The starting design is an 86-residue minibinder against a DUF1330 domain-containing protein from Myxococcota. All structures and binding effects described here are computed, not measured.

Target sequence: MRRMTIVRLVGLQVTDESSYAEYRRLMAPLLEREGGSFGVDVRVSEVLRPSGKRINRLFTLEFPDEAALDRFFGDEAYRAIREAHFAPAVVETHILGVLTATP

Starting binder: SESEYEDIALRMVLKVLRFAQRLSGGPNAKVVVLFLPRNGDDDDEDDYLPVVSPDMTPEEREELKSLMTPEERRLFERVLRIADAR

A model of the two together, with the target as the first chain:
Amino acid sequence: MRRMTIVRLVGLQVTDESSYAEYRRLMAPLLEREGGSFGVDVRVSEVLRPSGKRINRLFTLEFPDEAALDRFFGDEAYRAIREAHFAPAVVETHILGVLTATP
Amino acid sequence: SESEYEDIALRMVLKVLRFAQRLSGGPNAKVVVLFLPRNGDDDDEDDYLPVVSPDMTPEEREELKSLMTPEERRLFERVLRIADAR
């Protein structure tokens, strides 16, 4: 069976860059352990059209399969890191798309 | 279907982002996020696709378009028209 990667396009409104940077530092080894990675990672200069959404960071999270994604987000160590560093730093989180793809 | 159109849009967005990040040479690539009416008509406020427009020269746009399927290219051209009109 051909392997299908999961790609999540995520937009955030980050208001505390130092807390968000600490989140990224602490979560990275947990992500890597599940075979996950950031793909693209960019800043957003402007959001157009009448969405009401605020987004200043845009990136992809990529996982080798859905099980890896579920283990990563369900991991208690990850959840503790997210509560401590992500939650205070990020006021809006938007999942803008999810794609399954053959590499 | 709606799922197929969303997949086309997301594939186009990813190609744009990867290309824009490569052009910037660093982590500070910047994009404009645009919520595009799904049917090309502004009357449907609840049915928007999230897409992106980078800052690219006409030559860079043509190189990027060469990496797209026809469906992706049509959507990207629509995005460019909206972004250029602002």
């Amino acid at each position: 069976m051909r392997r299908m990667t999961i790609v999540r396009l995520v937009g955030l409104q980050v208001t505390d860059e130092s807390s968000y940077a600490e989140y990224r530092r602490l979560m990275a080894p947990l992500l890597e352990r599940e075979g996950g990675s950031f793909g693209v990672d960019v800043r957003v200069s402007e959001v157009l059209r009448p969405s009401g959404k605020r987004i200043n960071r845009l990136f992809t999270l990529e996982f080798p399969d859905e099980a890896a994604l579920d283990r990563f987000f369900g991991d208690e160590a990850y959840r503790a890191i997210r509560e401590a560093h992500f939650a205070p730093a990020v006021v809006e989180t938007h999942i803008l798309g999810v794609l399954t793809a053959t590499p | 279907s709606e799922s197929e159109y969303e997949d086309i849009a997301l594939r186009m967005v990813l190609k744009v982002l990867r290309f824009a990040q490569r052009l910037s040479g660093g982590p500070n690539a910047k994009v404009v996020v645009l919520f595009l009416p799904r049917n090309g008509d502004d009357d449907d406020e609840d049915d928007y696709l999230p897409v992106v427009s980078p800052d690219m020269t006409p030559e860079e746009r043509e190189e990027l378009k060469s990496l797209m399927t026809p469906e992706e290219r049509r959507l990207f051209e629509r995005v460019l028209r909206i972004a250029d009109a602002r």

The binder's first strand, around V31 to F35, pairs through backbone hydrogen bonds with the target stretch from R43 to L48. Its first helix lays L10, L14 and L17 across a hydrophobic target surface that includes V7, L9, V40, L58 and L99. Binder D42 and R86 form salt bridges with target R49 and E46, respectively.

## Candidate 1

In V33H/F35E/P50L, binder V33 starts against target V44, F35 against target V47, K53 and L96, and P50 against target L96. Predicted affinity declines from the starting design. L50 reaches target L58, but E35 only grazes target R49, and positions 33 and 35 lose their backbone hydrogen bonds. Polar side chains probably suit this greasy strand edge poorly.

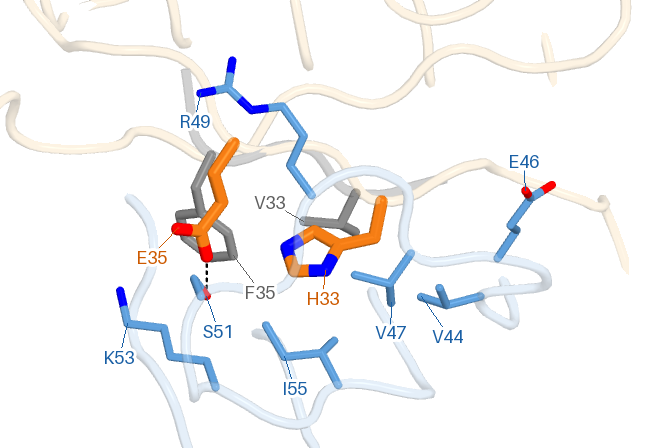
V33H and F35E near target V44, V47 and R49, with old side chains gray, new ones orange and target residues blue. Dashes in these pictures mark polar contacts in a single prediction; some don't hold up in repeat predictions, and the text doesn't count them.

## Candidate 2

L10K/P27Q/R86L replaces a leucine lying on target L9 and G97 to L99, a proline skimming target D41, and the arginine paired with target E46. This binder is predicted to underperform the starting design. K10 hydrogen-bonds to the target V98 backbone but leaves L9 and G97, while L86 cannot keep the salt bridge. Either loss could be responsible.

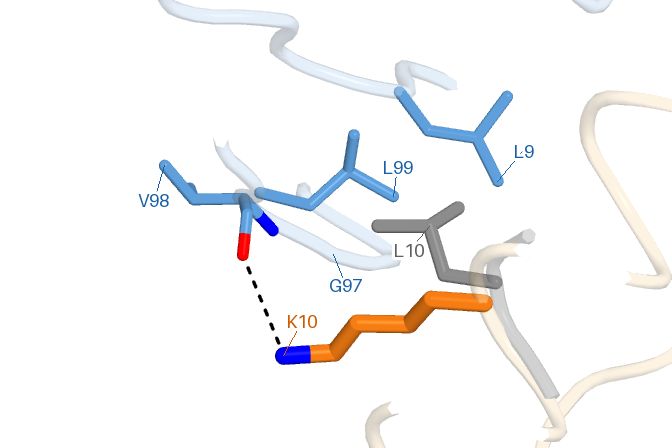
L10K beside target L9, G97, V98 and L99.

## Candidate 3

K30E/F35W changes a lysine that brushes target R43 and the phenylalanine on target V47, K53 and L96. The pair is computed to be roughly neutral for binding and is not kept. E30 meets target S45, and W35 gains target I55 but gives up V47 and the backbone bond to L48. Gains and losses may cancel.

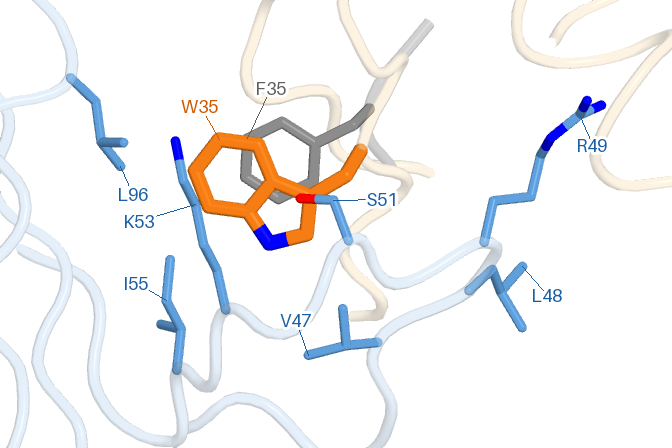
F35W among target V47, K53, I55 and L96.

## Candidate 4

V31A/F35P alters two paired strand residues, with V31 resting on target V42 and F35 bonded to the target L48 backbone. In silico, it should lower affinity. A31 touches only target V44, P35 only target R49, and both lose their backbone bonds. Proline lacks an amide hydrogen and alanine favors strands less than valine, so the pairing probably frays.

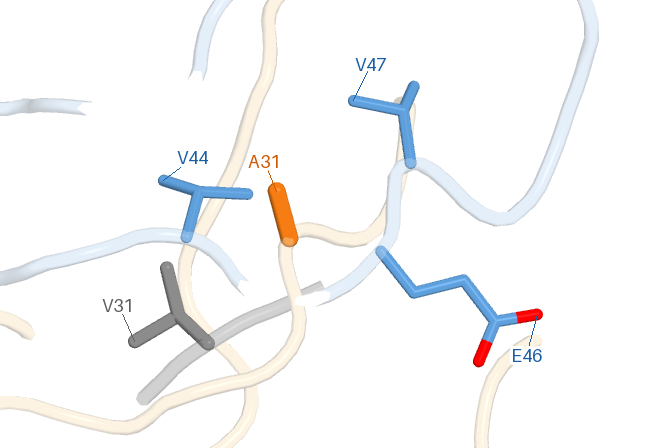
V31A near target V44, E46 and V47, with the old binder laid onto the new pose.

## Candidate 5

K30E/V32F again replaces the lysine near target R43, along with a valine lying on target E46 and L48. Predicted affinity rises, and this becomes the best design so far. E30 settles against target R43, a suitable neighbor for an acid, while F32 keeps the valine's partners. The ring may cover them more fully, though neither mutation is tested alone.

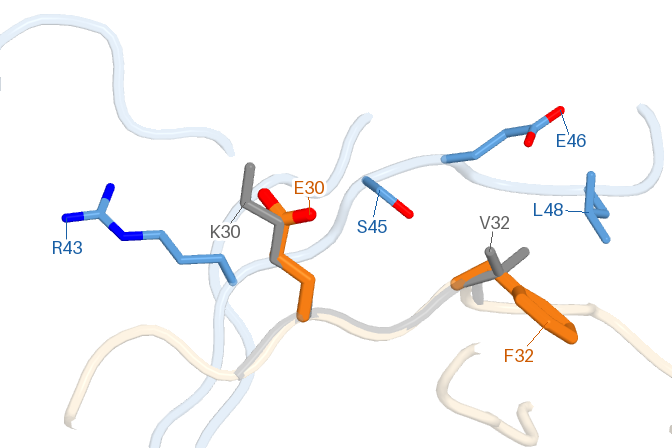
V32F and K30E with target R43, S45, E46 and L48.

## Candidate 6

L17N replaces a helix residue nestled among target V40, V42 and L58. Introducing it is predicted to lower binding sharply. N17 retains only target V40, probably because a short polar amide cannot fill this hydrophobic patch.

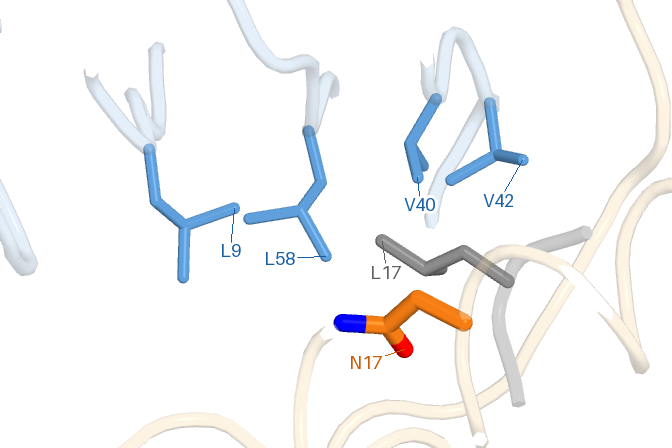
L17N near target V40, V42 and L58.

## Candidate 7

V33R/D42Q changes the strand valine on target V44 and the aspartate paired with target R49. Modelled affinity falls far below that of the best design so far. R33 forms a salt bridge with target E46 but loses its backbone pairing, Q42 finds no lasting partner, and the binder moves on the target. The new charge pair apparently cannot replace a well-seated strand.

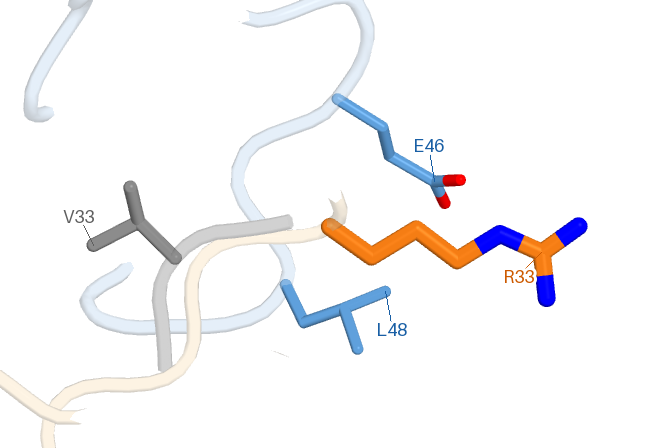
R33 of V33R with target E46 and L48, the old binder laid onto the new pose.

## Candidate 8

A29P alters the residue just before the strand, which touches target V42 and bonds to the target R43 backbone. The binder with A29P is expected to bind more weakly than the best design so far. P29 still meets target V42, but the hydrogen bond disappears, plausibly because proline cannot donate one.

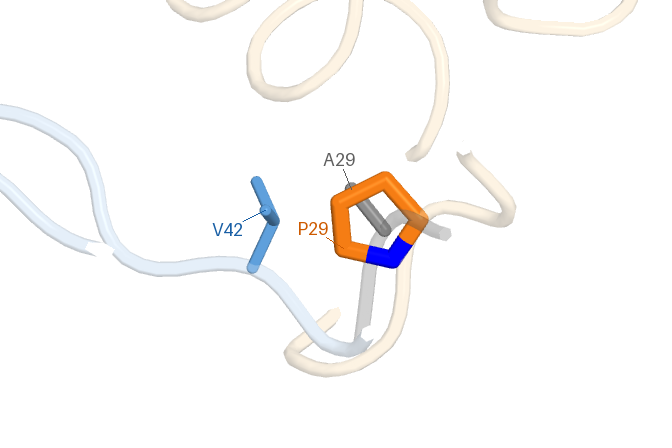
A29P beside target V42.

## Candidate 9

D7W/L10I/I82Y replaces D7 on target L99, L10 on target L9 and G97 to L99, and I82 on target R49. The set is about neutral for predicted binding and is not carried forward. W7 adds target T100, I10 loses target L9, and Y82 stays on R49. These modest exchanges may balance out.

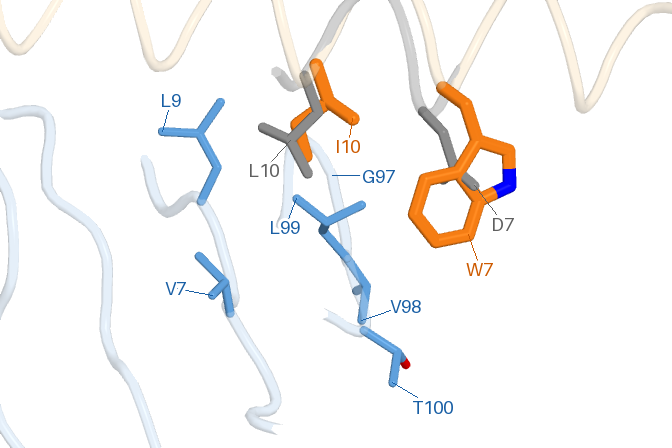
L10I and D7W with target L9, G97, L99 and T100.

## Candidate 10

In D7H/L14F/F32Y, the old residues touch target L99, target V7, and target E46 and L48, respectively. In silico, the combination should reduce affinity. H7 and Y32 keep those partners, and F14 adds target T60 and L99, but binder L10 loses target L9. The larger ring at 14 may crowd its neighbor, although the cause is not isolated.

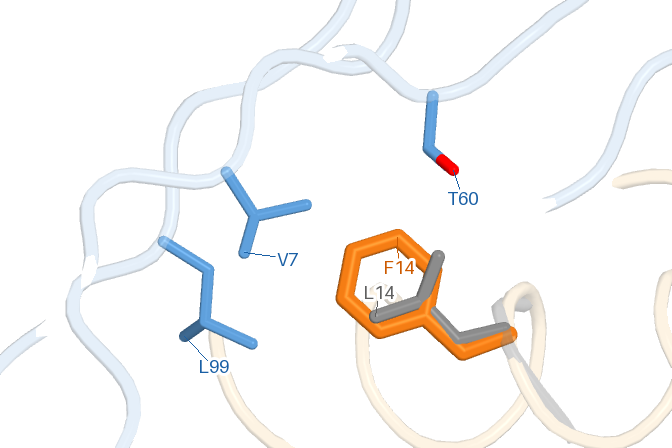
L14F with target V7, T60 and L99.

## Candidate 11

V31Y/V33Y replaces the strand valines lying on target V42 and V44. For this variant, computed affinity drops steeply. Both positions lose their backbone bonds, the binder sits differently, and binder L14 and L17 slip off target V7 and V42, respectively. The tyrosines seem too bulky to fit between strand and target.

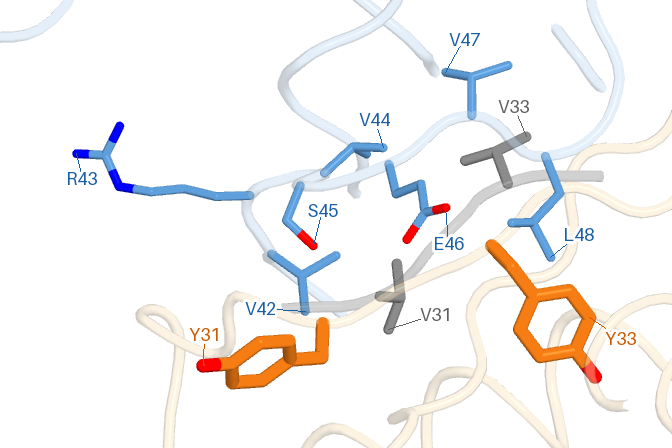
V31Y and V33Y along target V42 to L48.

## Candidate 12

A83V changes a residue in the binder's third helix that has no consistent target contact. Introducing it is predicted to raise binding, so it joins K30E/V32F in the best design so far. V83 only brushes target L48, and binder F35 loses its backbone bond there. Extra hydrophobic cover may help, but the contacts do not clearly explain the gain.

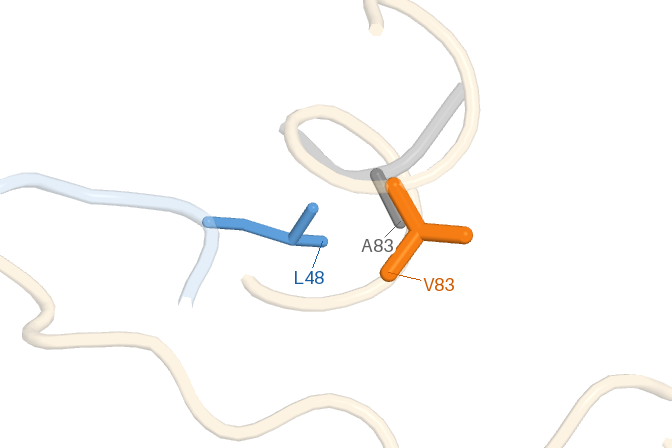
A83V beside target L48.

## Candidate 13

L17E/L34I/F35S replaces L17 on target V40, V42 and L58, L34 on target L48 and R49, and F35 on target V47, K53, I55 and L96. Predicted affinity shows a large decline from the best design so far. I34 keeps its partners, but E17 holds only target V40 and S35 merely skims target R49 and S51. Stripping both hydrophobic patches is the likely cause.

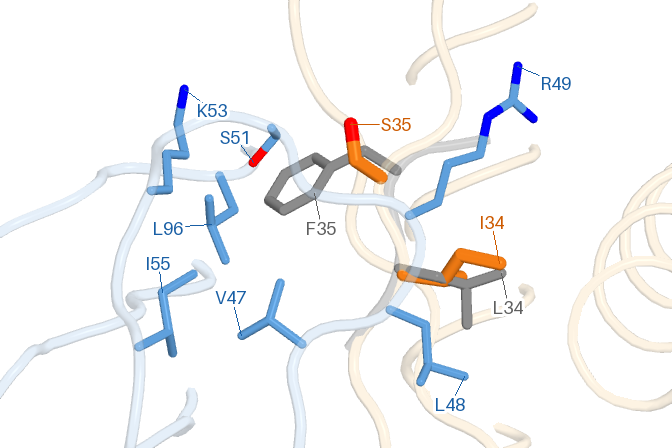
F35S and L34I near target V47, L48, R49 and L96.

## Candidate 14

F35W/D47P/Y48D changes the phenylalanine on target V47, K53, I55 and L96, plus two residues that make no regular target contact. This binder is predicted to outbind the best design so far and takes its place.

W35 spreads over target R49 to S51, K53, I55 and L96, and bonds to the R49 backbone. Binder D48 forms a salt bridge with target K53, while binder P47 and D46 hydrogen-bond to target S51 and G52. F35W appeared in a neutral pair in candidate 3, so the gain may depend on these residues gripping the target loop together.

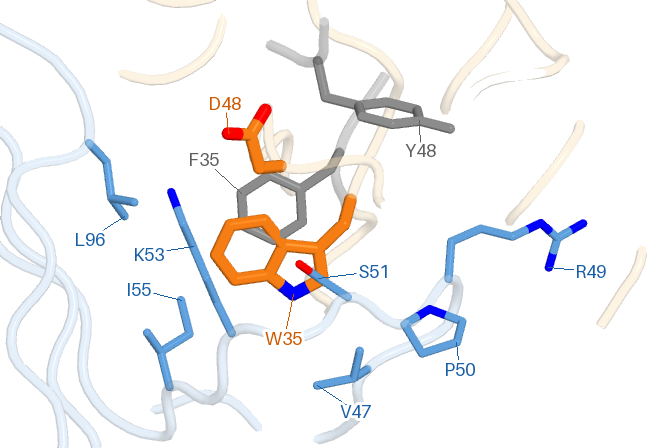
F35W and Y48D with target R49, P50, S51, K53, I55 and L96.

## Candidate 15

A29V revisits the alanine that touches target V42 and bonds to target R43. It is computed to be strongly unfavorable for binding. V29 keeps both interactions, so local contacts do not explain the result. Farther away, binder V33 loses target I55 and binder D46 loses target G52, perhaps because the branched side chain nudges the strand.

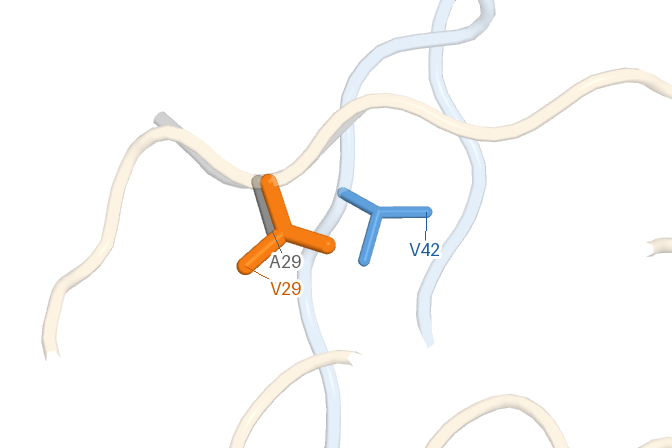
A29V beside target V42.

## Candidate 16

I8A/D48Y shortens an isoleucine away from the target and reverts the aspartate paired with target K53. In silico, it should lower affinity greatly. Neither new residue holds the target, and the bond from binder D46 to target G52 also goes. This supports a role for the salt bridge, though I8A could also weaken the binder's fold.

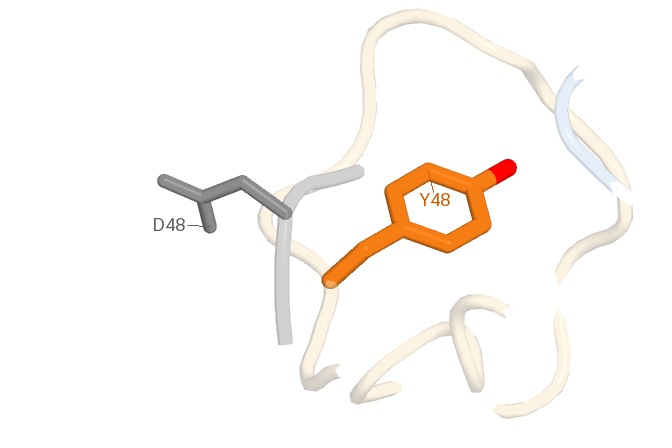
D48Y, with the old binder laid onto the new pose and no target residue near enough to draw.

## Candidate 17

R86M replaces the binder's last residue, which now rests on target L48. Predicted affinity falls far below that of the best design so far. M86 keeps that contact, but the distant bonds to target S51 and G52 vanish. Arginine's charge may suit nearby target E46, yet the local contacts leave the drop unexplained.

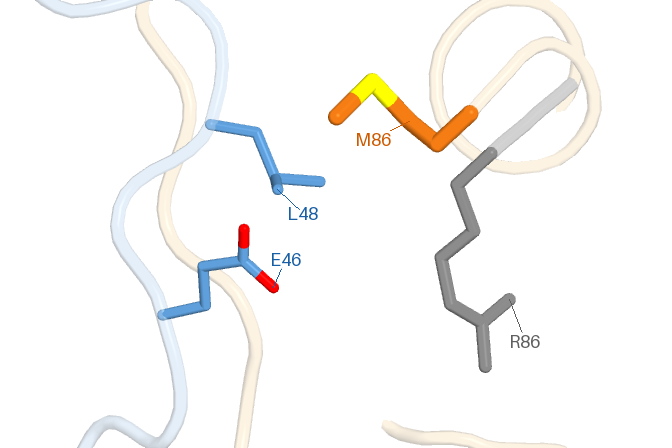
R86M near target E46 and L48.

## Candidate 18

E30H changes the glutamate lying against target S45. Introducing it is expected to lower binding. H30 touches both target R43 and S45, but binder D48 loses its salt bridge with target K53. An acid may complement target R43 better than histidine does.

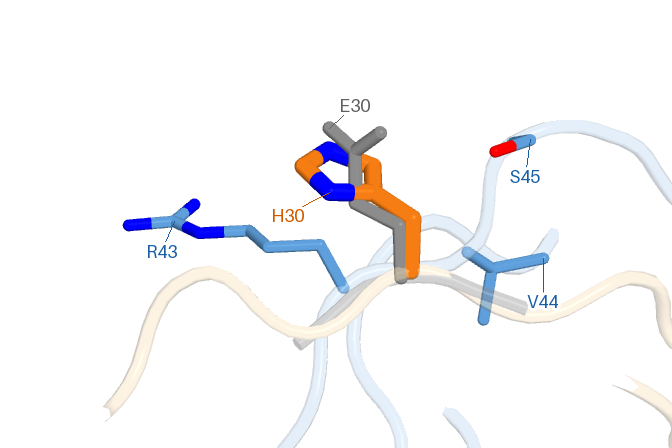
E30H with target R43, V44 and S45.

## The resulting design

Candidate 14 is the overall best. It carries K30E/V32F/F35W/D47P/Y48D/A83V, has a confidently modelled interface, and is predicted to bind far better than the start.

Final binder: SESEYEDIALRMVLKVLRFAQRLSGGPNAEVFVLWLPRNGDDDDEDPDLPVVSPDMTPEEREELKSLMTPEERRLFERVLRIVDAR

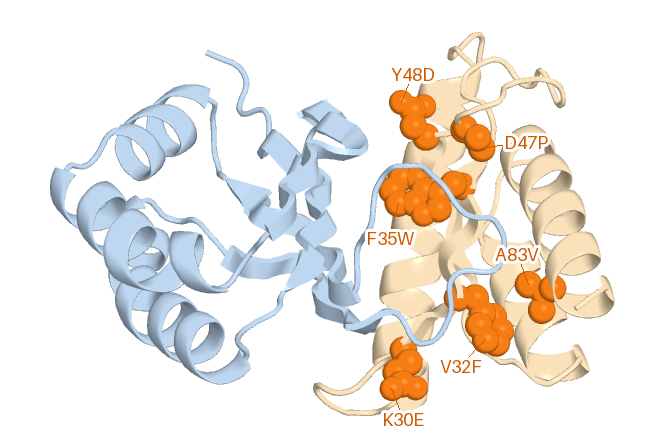
The whole final complex, with the target pale blue, the binder pale orange and side chains that differ from the start as orange spheres.

## What this target wants

The predictions favor a binder strand paired with target R43 to R49, with a small alanine at binder position 29 and compact valines at 31 and 33. They also favor aliphatic helix residues, notably L17 over target V40, V42 and L58, and L10 beside target L9 and L99.

The best model surrounds target L48 with binder F32, L34, V83 and R86, and places W35 between the target loop and L96. It has acids at binder positions 30 and 48, near target R43 and K53, with P47 bonded to target S51. Several of these residues arrived together, so their separate contributions remain uncertain.

The predictions argue against polar residues in the hydrophobic patches, prolines in the paired segment, added bulk at binder positions 29, 31 and 33, and replacing R86 with a hydrophobic residue. An extra contact seldom appears to repay a disturbance of the strand or the grip on the target loop.